# Editing a minibinder against a putative pre-16S rRNA nuclease

The target was a putative pre-16S rRNA nuclease from Alphaproteobacteria.

Target sequence: MDATNPAELAQFADALQGSGRLLGIDLGTKTIGLAISDENWAISSPVRTIKRTKFTPDVQAMLEFATAERVSGIVIGLPLNMDGSEGPRAQSSRAFARNLSRLTELPIQLWDESLSTSEALEGVSAKKAAQMKADGKLDALAASLILQGCCDAMRALPPR

Starting binder: DDDDDDDDEDEESEEERELLEAAREEYEAFAKYFRKHSDGFGESEVDEYLEEWFRGFMKVLLQ

Backbone model:
């Protein structure tokens, strides 16, 4: 099963010229989870969760962080339905990415988060997951899982 | 409220223990995922990457 368009991912990798730190983003209704990768797309790490206010100041804060960390590309989770169709959350994520692309030169990749997040949360008790979610910790974790899935796929691309 | 626990200055340590247990469960889930997708890395590299992920995760949880 393809989690994203392979031609789109290859174009993203080409724009990065084969390496570069990535910023991973999990968009919530009230929060944005952030993660960051190494330059060789081996591993992601959770960074933090920020509280959403308005688009422009939130994005400016994110881009300031991206500059400070020398980020070369942005990966945004695309929350597809289990059957692969798009609901309102996926449409909101696409709109966010489109608007973000007007404020930065960094390449942006949407990434289907459904399989990576589900597999990585397998085995965590519902009580503990609810506690971490209430503390806002799951947003940054989810961002790292989204980013890790994209990193794994980038490493698996044939040489171009 | 918890005045009876004055002799146990380690209430933070019990909360830390519960947080570490939740973090360990999530680490094990992530490690299972990462090993499944890490055919190009040696065993030492996998362990070092997982330690890096876990350190980042713990910083998030403890802040």
């Amino acid at each position: 099963m393809d989690a994203t368009n392979p031609a789109e991912l290859a174009q993203f990798a080409d724009a990065l010229q084969g390496s570069g730190r990535l910023l991973g983003i999990d968009l919530g209704t009230k929060t944005i989870g952030l993660a960051i990768s190494d330059e060789n797309w081996a591993i992601s790490s959770p960074v933090r969760t920020i509280k959403r206010t308005k688009f422009t100041p939130d994005v400016q804060a994110m881009l300031e962080f991206a500059t400070a960390e020398r980020v070369s590309g942005i990966v945004i989770g695309l929350p597809l339905n289990m059957d692969g169709s798009e609901g309102p959350r996926a449409q909101s994520s696409r709109a966010f990415a489109r608007n973000l692309s007007r404020l930065t030169e960094l390449p942006i990749q949407l990434w289907d988060e459904s399989l990576s997040t589900s597999e990585a949360l397998e085995g965590v008790s519902a009580k503990k997951a609810a506690q971490m979610k209430a503390d806002g910790k799951l947003d940054a974790l989810a961002a790292s899982l989204i980013l890790q899935g994209c990193c794994d796929a980038m490493r698996a691309l044939p040489p171009r | 409220d918890d005045d009876d626990d004055d002799d146990d200055e380690d209430e933070e340590s019990e909360e830390e223990r519960e947080l570490l247990e939740a973090a360990r469960e999530e680490y094990e889930a992530f490690a299972k995922y990462f090993r499944k997708h890490s055919d190009g890395f040696g065993e030492s590299e996998v362990d070092e990457y997982l330690e890096e992920w876990f350190r980042g995760f713990m910083k998030v949880l403890l802040q």

Every structure and outcome here reflects a computed view of the interface, with nothing measured in a laboratory.

1. The first trial changed binder glutamate 25 to threonine. Glu25 lay against target Lys128 and formed a salt bridge with it. With this edit, the complex was predicted to form about as readily, so the starting design remained the current lead. Thr25 made no lasting contact, suggesting that the salt bridge was dispensable.

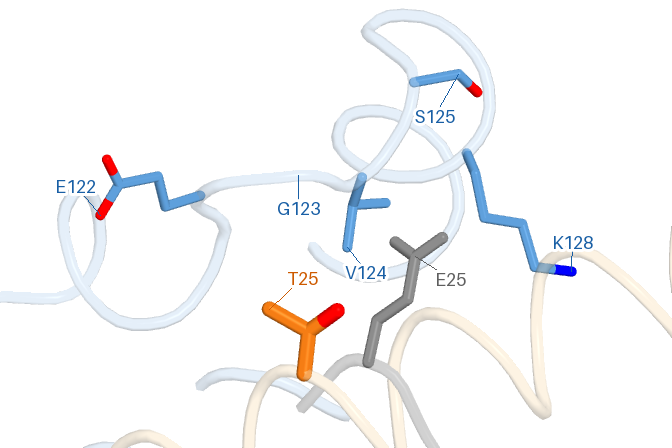
Glutamate 25 to threonine near target Val124 and Lys128, with the old side chain gray, the new one orange and target residues blue. Throughout, dashed lines are the polar contacts of just the one model drawn; the text goes by what most predictions agree on, which may be fewer bonds.

2. Four binder edits came together: glutamate 21 to tryptophan, tyrosine 33 to leucine, tyrosine 49 to phenylalanine and valine 60 to glutamine. Glu21 had no steady partner. Tyr33 touched target Ser116 and Gln148 and hydrogen-bonded to Asp152, Tyr49 covered target Ala42 and Ile43, and Val60 met target Pro46, Val47, Lys137 and Ala140. Next to the current lead, this variant was predicted to bind far worse. It could not be placed reliably on the target. Losing the Tyr33 hydrogen bond or putting polar glutamine on a largely nonpolar patch may have hurt.

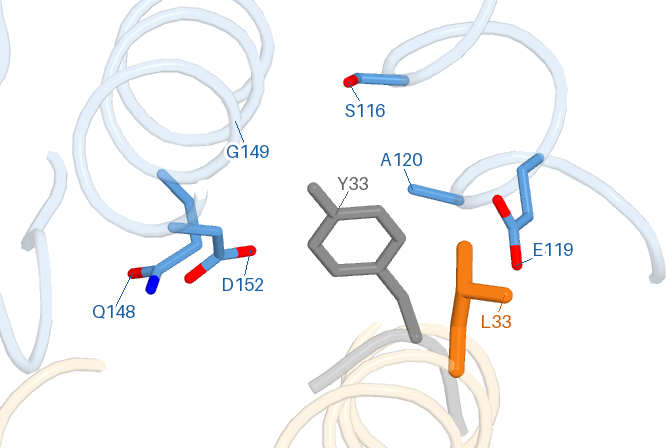
Tyrosine 33 to leucine, overlaid on the earlier pose, near target Ser116, Gln148 and Asp152.

3. In the binder's second helix, the edits were glutamate 18 to leucine and glutamate 26 to valine. Only Glu26 had a steady partner, target Leu141. With both made, the binder was expected to bind better, and it became the current lead. Leu18 stayed free, while Val26 touched target Met132 and Leu141. Replacing a charge beside these hydrophobic residues probably helped, though neither edit was tested alone.

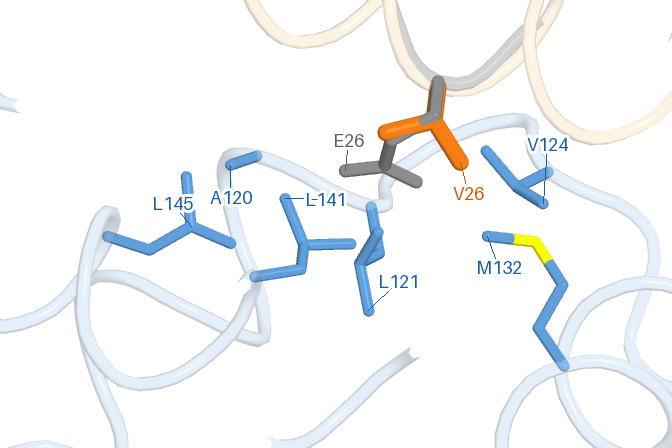
Glutamate 26 to valine near target Met132, Leu141 and Leu145.

4. The binder's third helix received tyrosine 49 to phenylalanine and tryptophan 53 to threonine. Tyr49 rested on target Ala42 and Ile43, while Trp53 spanned target Ile43, Pro46 and Leu141 and hydrogen-bonded to the Ser44 backbone. Predicted binding worsened sharply. Phe49 retained its partners. Thr53 kept the backbone bond and added one to target Ser45, but lost the hydrophobic packing, which polar contacts apparently could not replace.

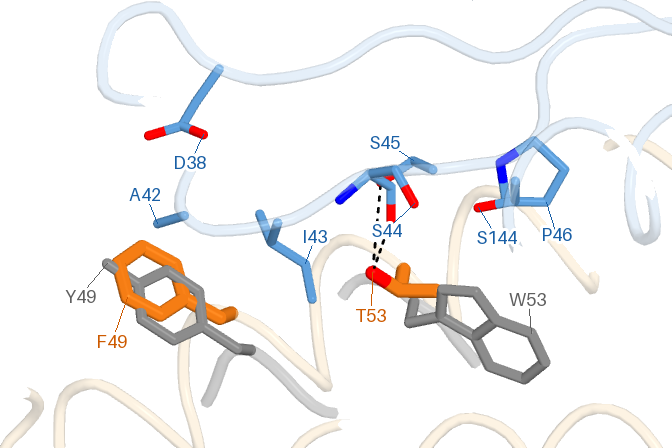
Tryptophan 53 to threonine and tyrosine 49 to phenylalanine near target Ala42, Ile43 and Pro46.

5. Next came binder alanine 22 to isoleucine, at a position touching target Lys128 and Met132. The computed consequence was that binding held, and the edit was not kept. Ile22 met the same residues while binder Glu21 and Glu25 lost some packing, so the extra bulk seemed to bring no net benefit.

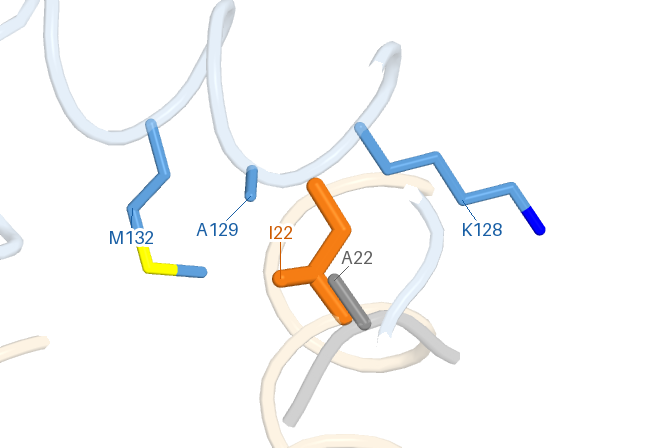
Alanine 22 to isoleucine near target Lys128 and Met132.

6. This trial paired binder phenylalanine 34 to asparagine with phenylalanine 57 to lysine. Phe34 contacted target Ile43 and Gln148, and Phe57 contacted target Pro46, Met132 and Leu141. The predicted outlook for binding was strongly negative. No dependable arrangement emerged, plausibly because both helices had traded a nonpolar ring for a polar side chain facing hydrophobic surface.

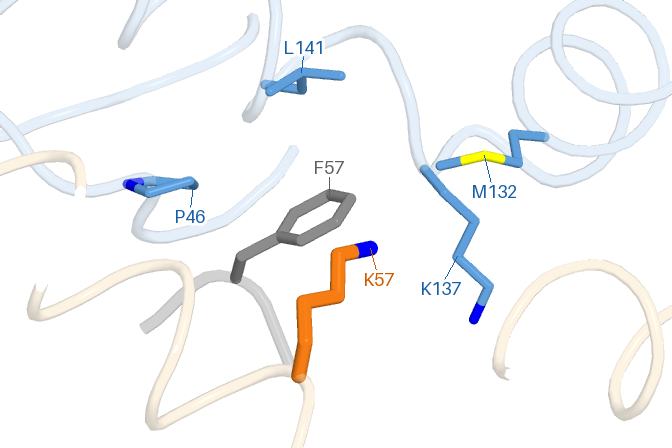
Phenylalanine 57 to lysine, overlaid on the earlier pose, near target Pro46, Met132 and Leu141.

7. The next edit was binder glycine 56 to alanine, where the glycine only grazed target Pro46. The complex was predicted to form more readily, making this the current lead. Ala56 brushed target Ser45 and Pro46, and binder Trp53 gained packing against that serine. Alanine favors helices more than glycine does, so it may also have steadied the third helix.

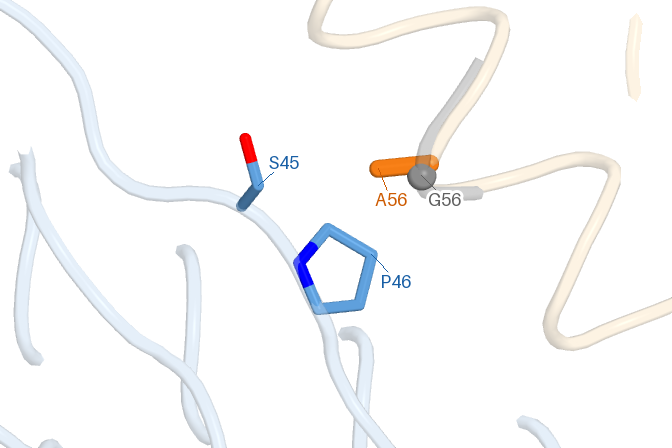
Glycine 56 to alanine beside target Ser45 and Pro46.

8. Binder glutamate 28 to lysine reversed a charge that had no steady target contact. Compared with the current lead, the variant was modelled as binding about equally well and was set aside. Lys28 found no partner either, which probably explained the indifference.

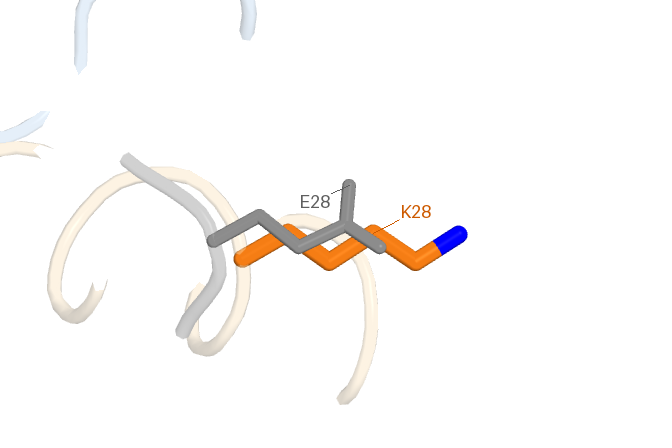
Glutamate 28 to lysine, with no target residue near enough to draw.

9. Binder arginine 24 to alanine accompanied phenylalanine 57 to leucine. Arg24 had no regular partner, whereas Phe57 touched target Pro46, Met132 and Leu141. With these edits, the binder was expected to bind about as well, and the current lead stayed. Ala24 remained free and Leu57 reached only target Pro46, suggesting that a smaller hydrophobic side chain sufficed there.

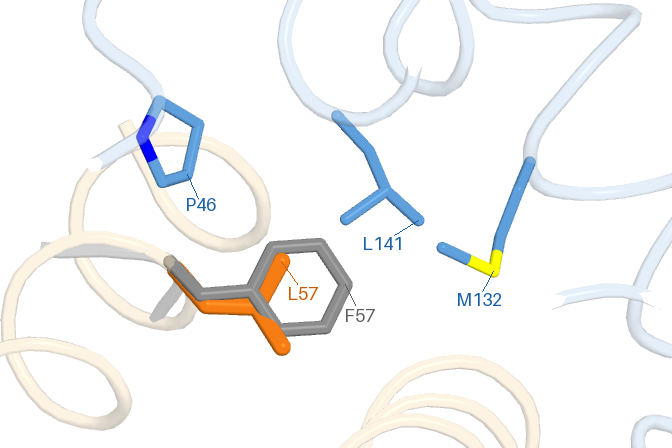
Phenylalanine 57 to leucine near target Pro46, Met132 and Leu141.

10. The binder edits were leucine 20 to arginine, glutamate 25 to isoleucine, tyrosine 49 to lysine and tryptophan 53 to phenylalanine. Leu20 had no steady partner, and Glu25 engaged target Val124, Ser125 and Lys128. Tyr49 covered target Ala42 and Ile43, and Trp53 met target Ile43 through Pro46, plus Leu141. Computed binding worsened greatly. Arg20 stayed free and Ile25 kept only target Val124. Lys49 exchanged target Ala42 for a salt bridge to target Asp38, while Phe53 retained just target Pro46 and Leu141. Thinner aromatic cover around target Ile43 was a plausible cause.

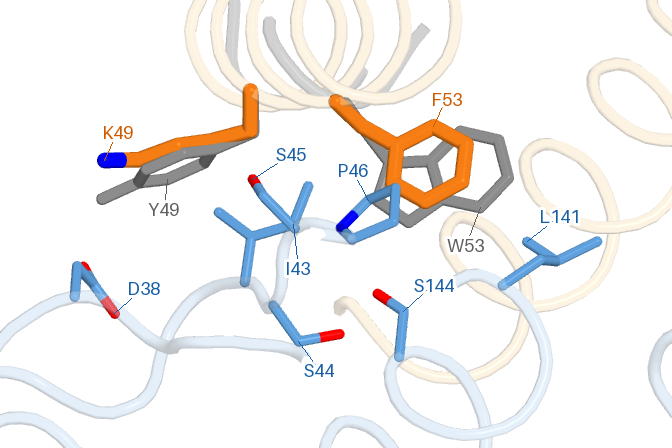
Tryptophan 53 to phenylalanine and tyrosine 49 to lysine near target Asp38, Ile43 and Pro46.

11. This trial combined binder glutamate 21 to isoleucine, glutamate 25 to leucine, leucine 50 to glutamate and phenylalanine 57 to tyrosine. Both original glutamates formed salt bridges with target Lys128, Leu50 skimmed target Ile43, and Phe57 lay on target Pro46, Met132 and Leu141. The predicted consequence was much weaker binding. With no trustworthy pose, contacts could not explain it, though a charge at position 50 might have disturbed the binder's own packing.

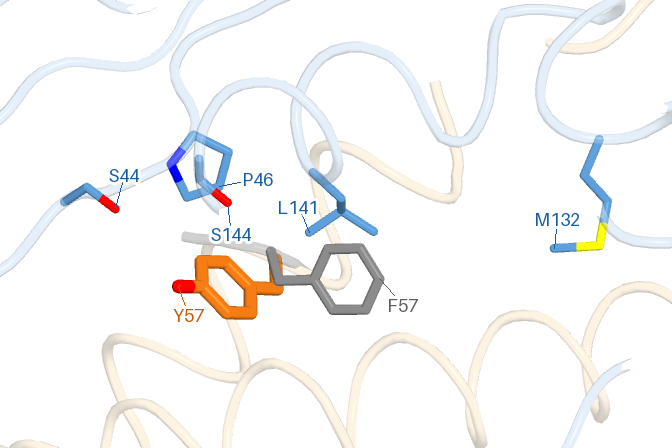
Phenylalanine 57 to tyrosine near target Pro46, Met132 and Leu141.

12. Next came binder glutamate 25 to isoleucine, serine 38 to asparagine, phenylalanine 41 to lysine and glutamate 52 to tyrosine. Glu25 engaged target Val124, Ser125 and Lys128, and Phe41 touched target Ala42 and Arg155. The other two lacked steady partners. The computed outlook for binding was positive, and all four edits entered the current lead. Ile25 settled against target Gly123 and Val124, and Asn38, in the binder's loop, hydrogen-bonded to target Arg155. Tyr52 covered target Ile43 and Ser45, hydrogen-bonding to the latter. Together these gains apparently outweighed placing Lys41 near the like charge of target Arg155.

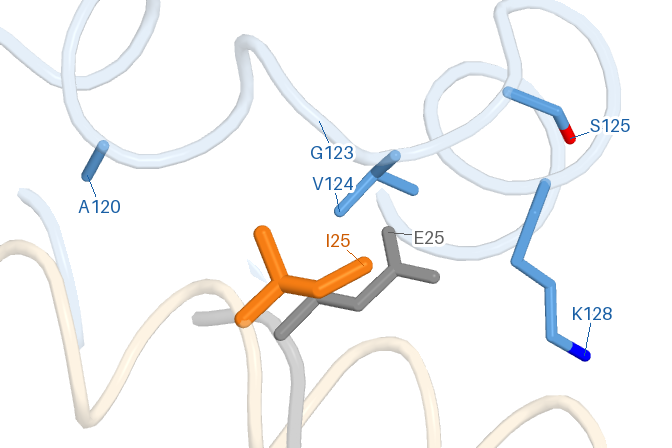
Glutamate 25 to isoleucine near target Gly123, Val124 and Lys128.

13. Binder alanine 22 to tyrosine came with leucine 61 to tyrosine. Ala22 touched target Val124 and Met132, while Leu61 held target Lys137 through packing and a backbone hydrogen bond. So edited, the complex was predicted to form less readily. Tyr22 gained a hydrogen bond to target Asp135, but Tyr61 lacked the backbone bond and the binder shifted. Accommodating the two rings may have cost binder Ile25 and Val26 their contacts with target Gly123 and Ala120.

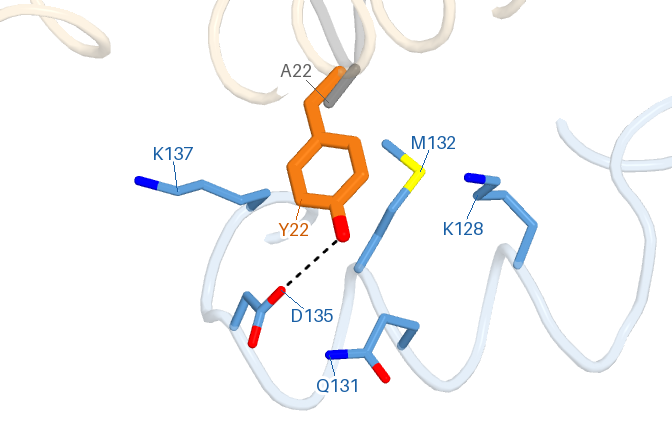
Alanine 22 to tyrosine near target Met132, Asp135 and Lys137, with the old binder overlaid on the new pose.

14. The binder edits were alanine 22 to glutamate, histidine 37 to asparagine, alanine 56 to proline and leucine 61 to methionine. On the target, these positions respectively touched Val124 and Met132, Asp152 and Arg155, Pro46, and Lys137. Beside the current lead, the variant was predicted to bind far worse. Glu22 paired with target Lys128 but approached negatively charged Asp135. Asn37 and Met61 lost backbone hydrogen bonds, and Pro56 only grazed the target. Proline may also have distorted the third helix, though no single cause was isolated.

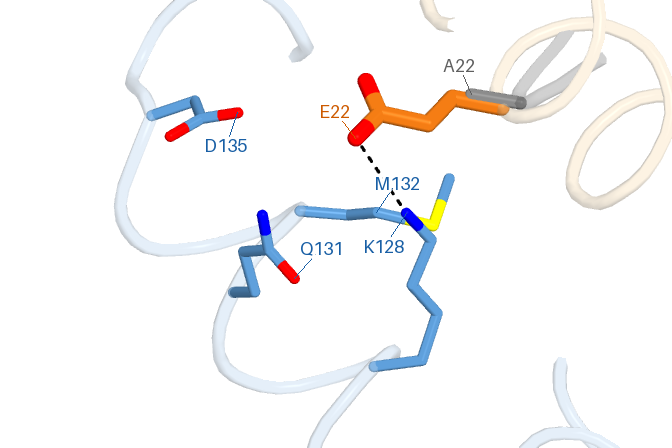
Alanine 22 to glutamate near target Lys128, Met132 and Asp135, with the old binder overlaid on the new pose.

15. Binder histidine 37 to asparagine was then tried alone. His37 leaned on target Asp152 and made a backbone hydrogen bond with Arg155. With this edit, the binder was expected to bind about equally well, leaving the current lead unchanged. Asn37 kept the bond without the packing, so this edit alone was unlikely to explain the previous decline.

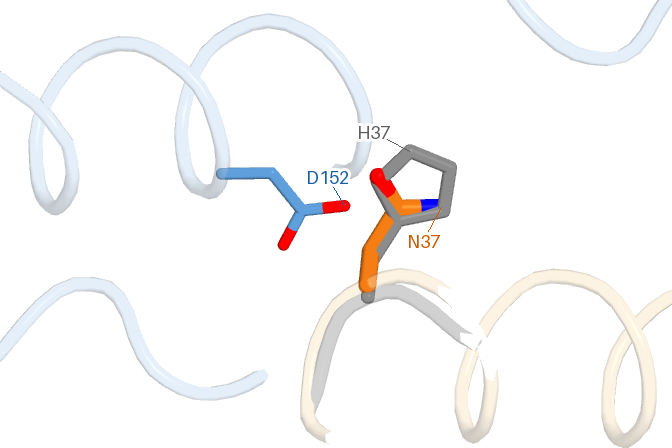
Histidine 37 to asparagine beside target Asp152.

16. Binder histidine 37 to asparagine returned with valine 60 to leucine. His37 met target Asp152 and Arg155, and Val60 sat against target Pro46, Val47 and Ala140. Predicted binding held, and neither edit was kept. Asn37 touched only target Asp152. Leu60 exchanged target Val47 for Lys137, gaining a backbone hydrogen bond as binder Leu61 lost its own, perhaps an even trade.

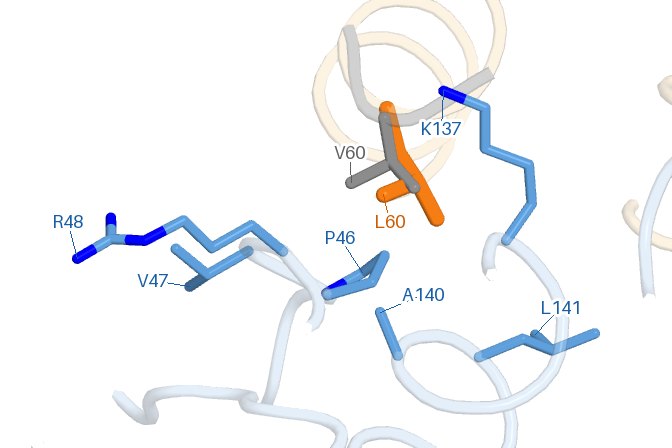
Valine 60 to leucine near target Pro46, Val47, Lys137 and Ala140.

17. This trial combined binder glutamate 15 to threonine, isoleucine 25 to serine, phenylalanine 30 to asparagine and histidine 37 to glutamate. Glu15 hydrogen-bonded to target Gln131, and Ile25 touched target Gly123 and Val124. Phe30 lay against target Ile43, Leu145 and Gln148, and His37 met target Asp152 and Arg155. The computed consequence was a large loss of binding. The variant had no reliable placement. Removing two hydrophobic side chains and introducing an acid near target Asp152 could both have contributed.

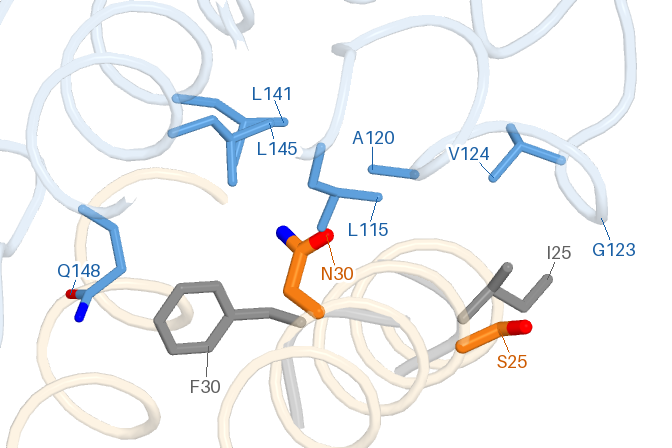
Phenylalanine 30 to asparagine and isoleucine 25 to serine, overlaid on the earlier pose, near target Val124, Leu145 and Gln148.

The best design came from trial 12 and was predicted to bind far better than the start, with a confidently modelled interface. It carried Leu18 and Val26 from trial 3, Ala56 from trial 7, and Ile25, Asn38, Lys41 and Tyr52 from trial 12.

Final binder: DDDDDDDDEDEESEEERLLLEAARIVYEAFAKYFRKHNDGKGESEVDEYLEYWFRAFMKVLLQ

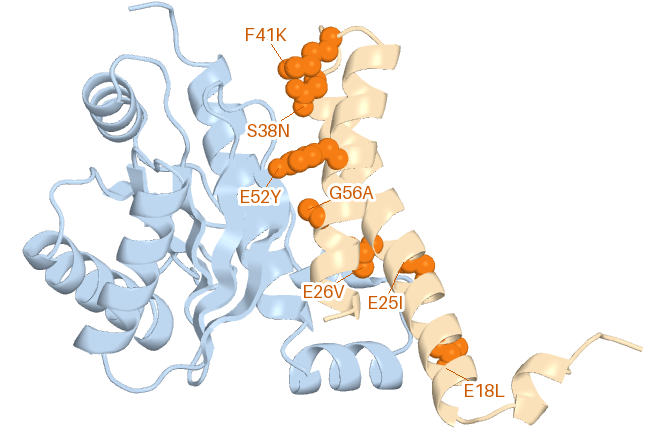
The final complex, with the target pale blue, the binder pale orange and side chains that differ from the start as orange spheres.

The predictions favored broad hydrophobic cover of target Ile43, Pro46, Leu141 and Leu145, supplied by binder Phe30, Phe34, Tyr49, Tyr52 and Trp53. Around these rings, they favored nonpolar binder residues: isoleucine at 25, valine at 26, alanine at 56, phenylalanine or leucine at 57, and valine or leucine at 60. Hydrogen bonds completed the interface, from binder Tyr33 to target Asp152, binder His37 and Asn38 to target Arg155, and binder Leu61 to target Lys137. Position 22 accepted alanine or isoleucine, and the salt bridge from position 25 appeared optional.

The predictions disfavored variants that shrank binder Trp53, put polar side chains at 30, 34, 57 or 60, placed tyrosines at both 22 and 61, or introduced proline into the third helix. Each warning came from combined edits, so individual blame remained uncertain. Overall, new polar contacts did not appear to make up for lost hydrophobic packing.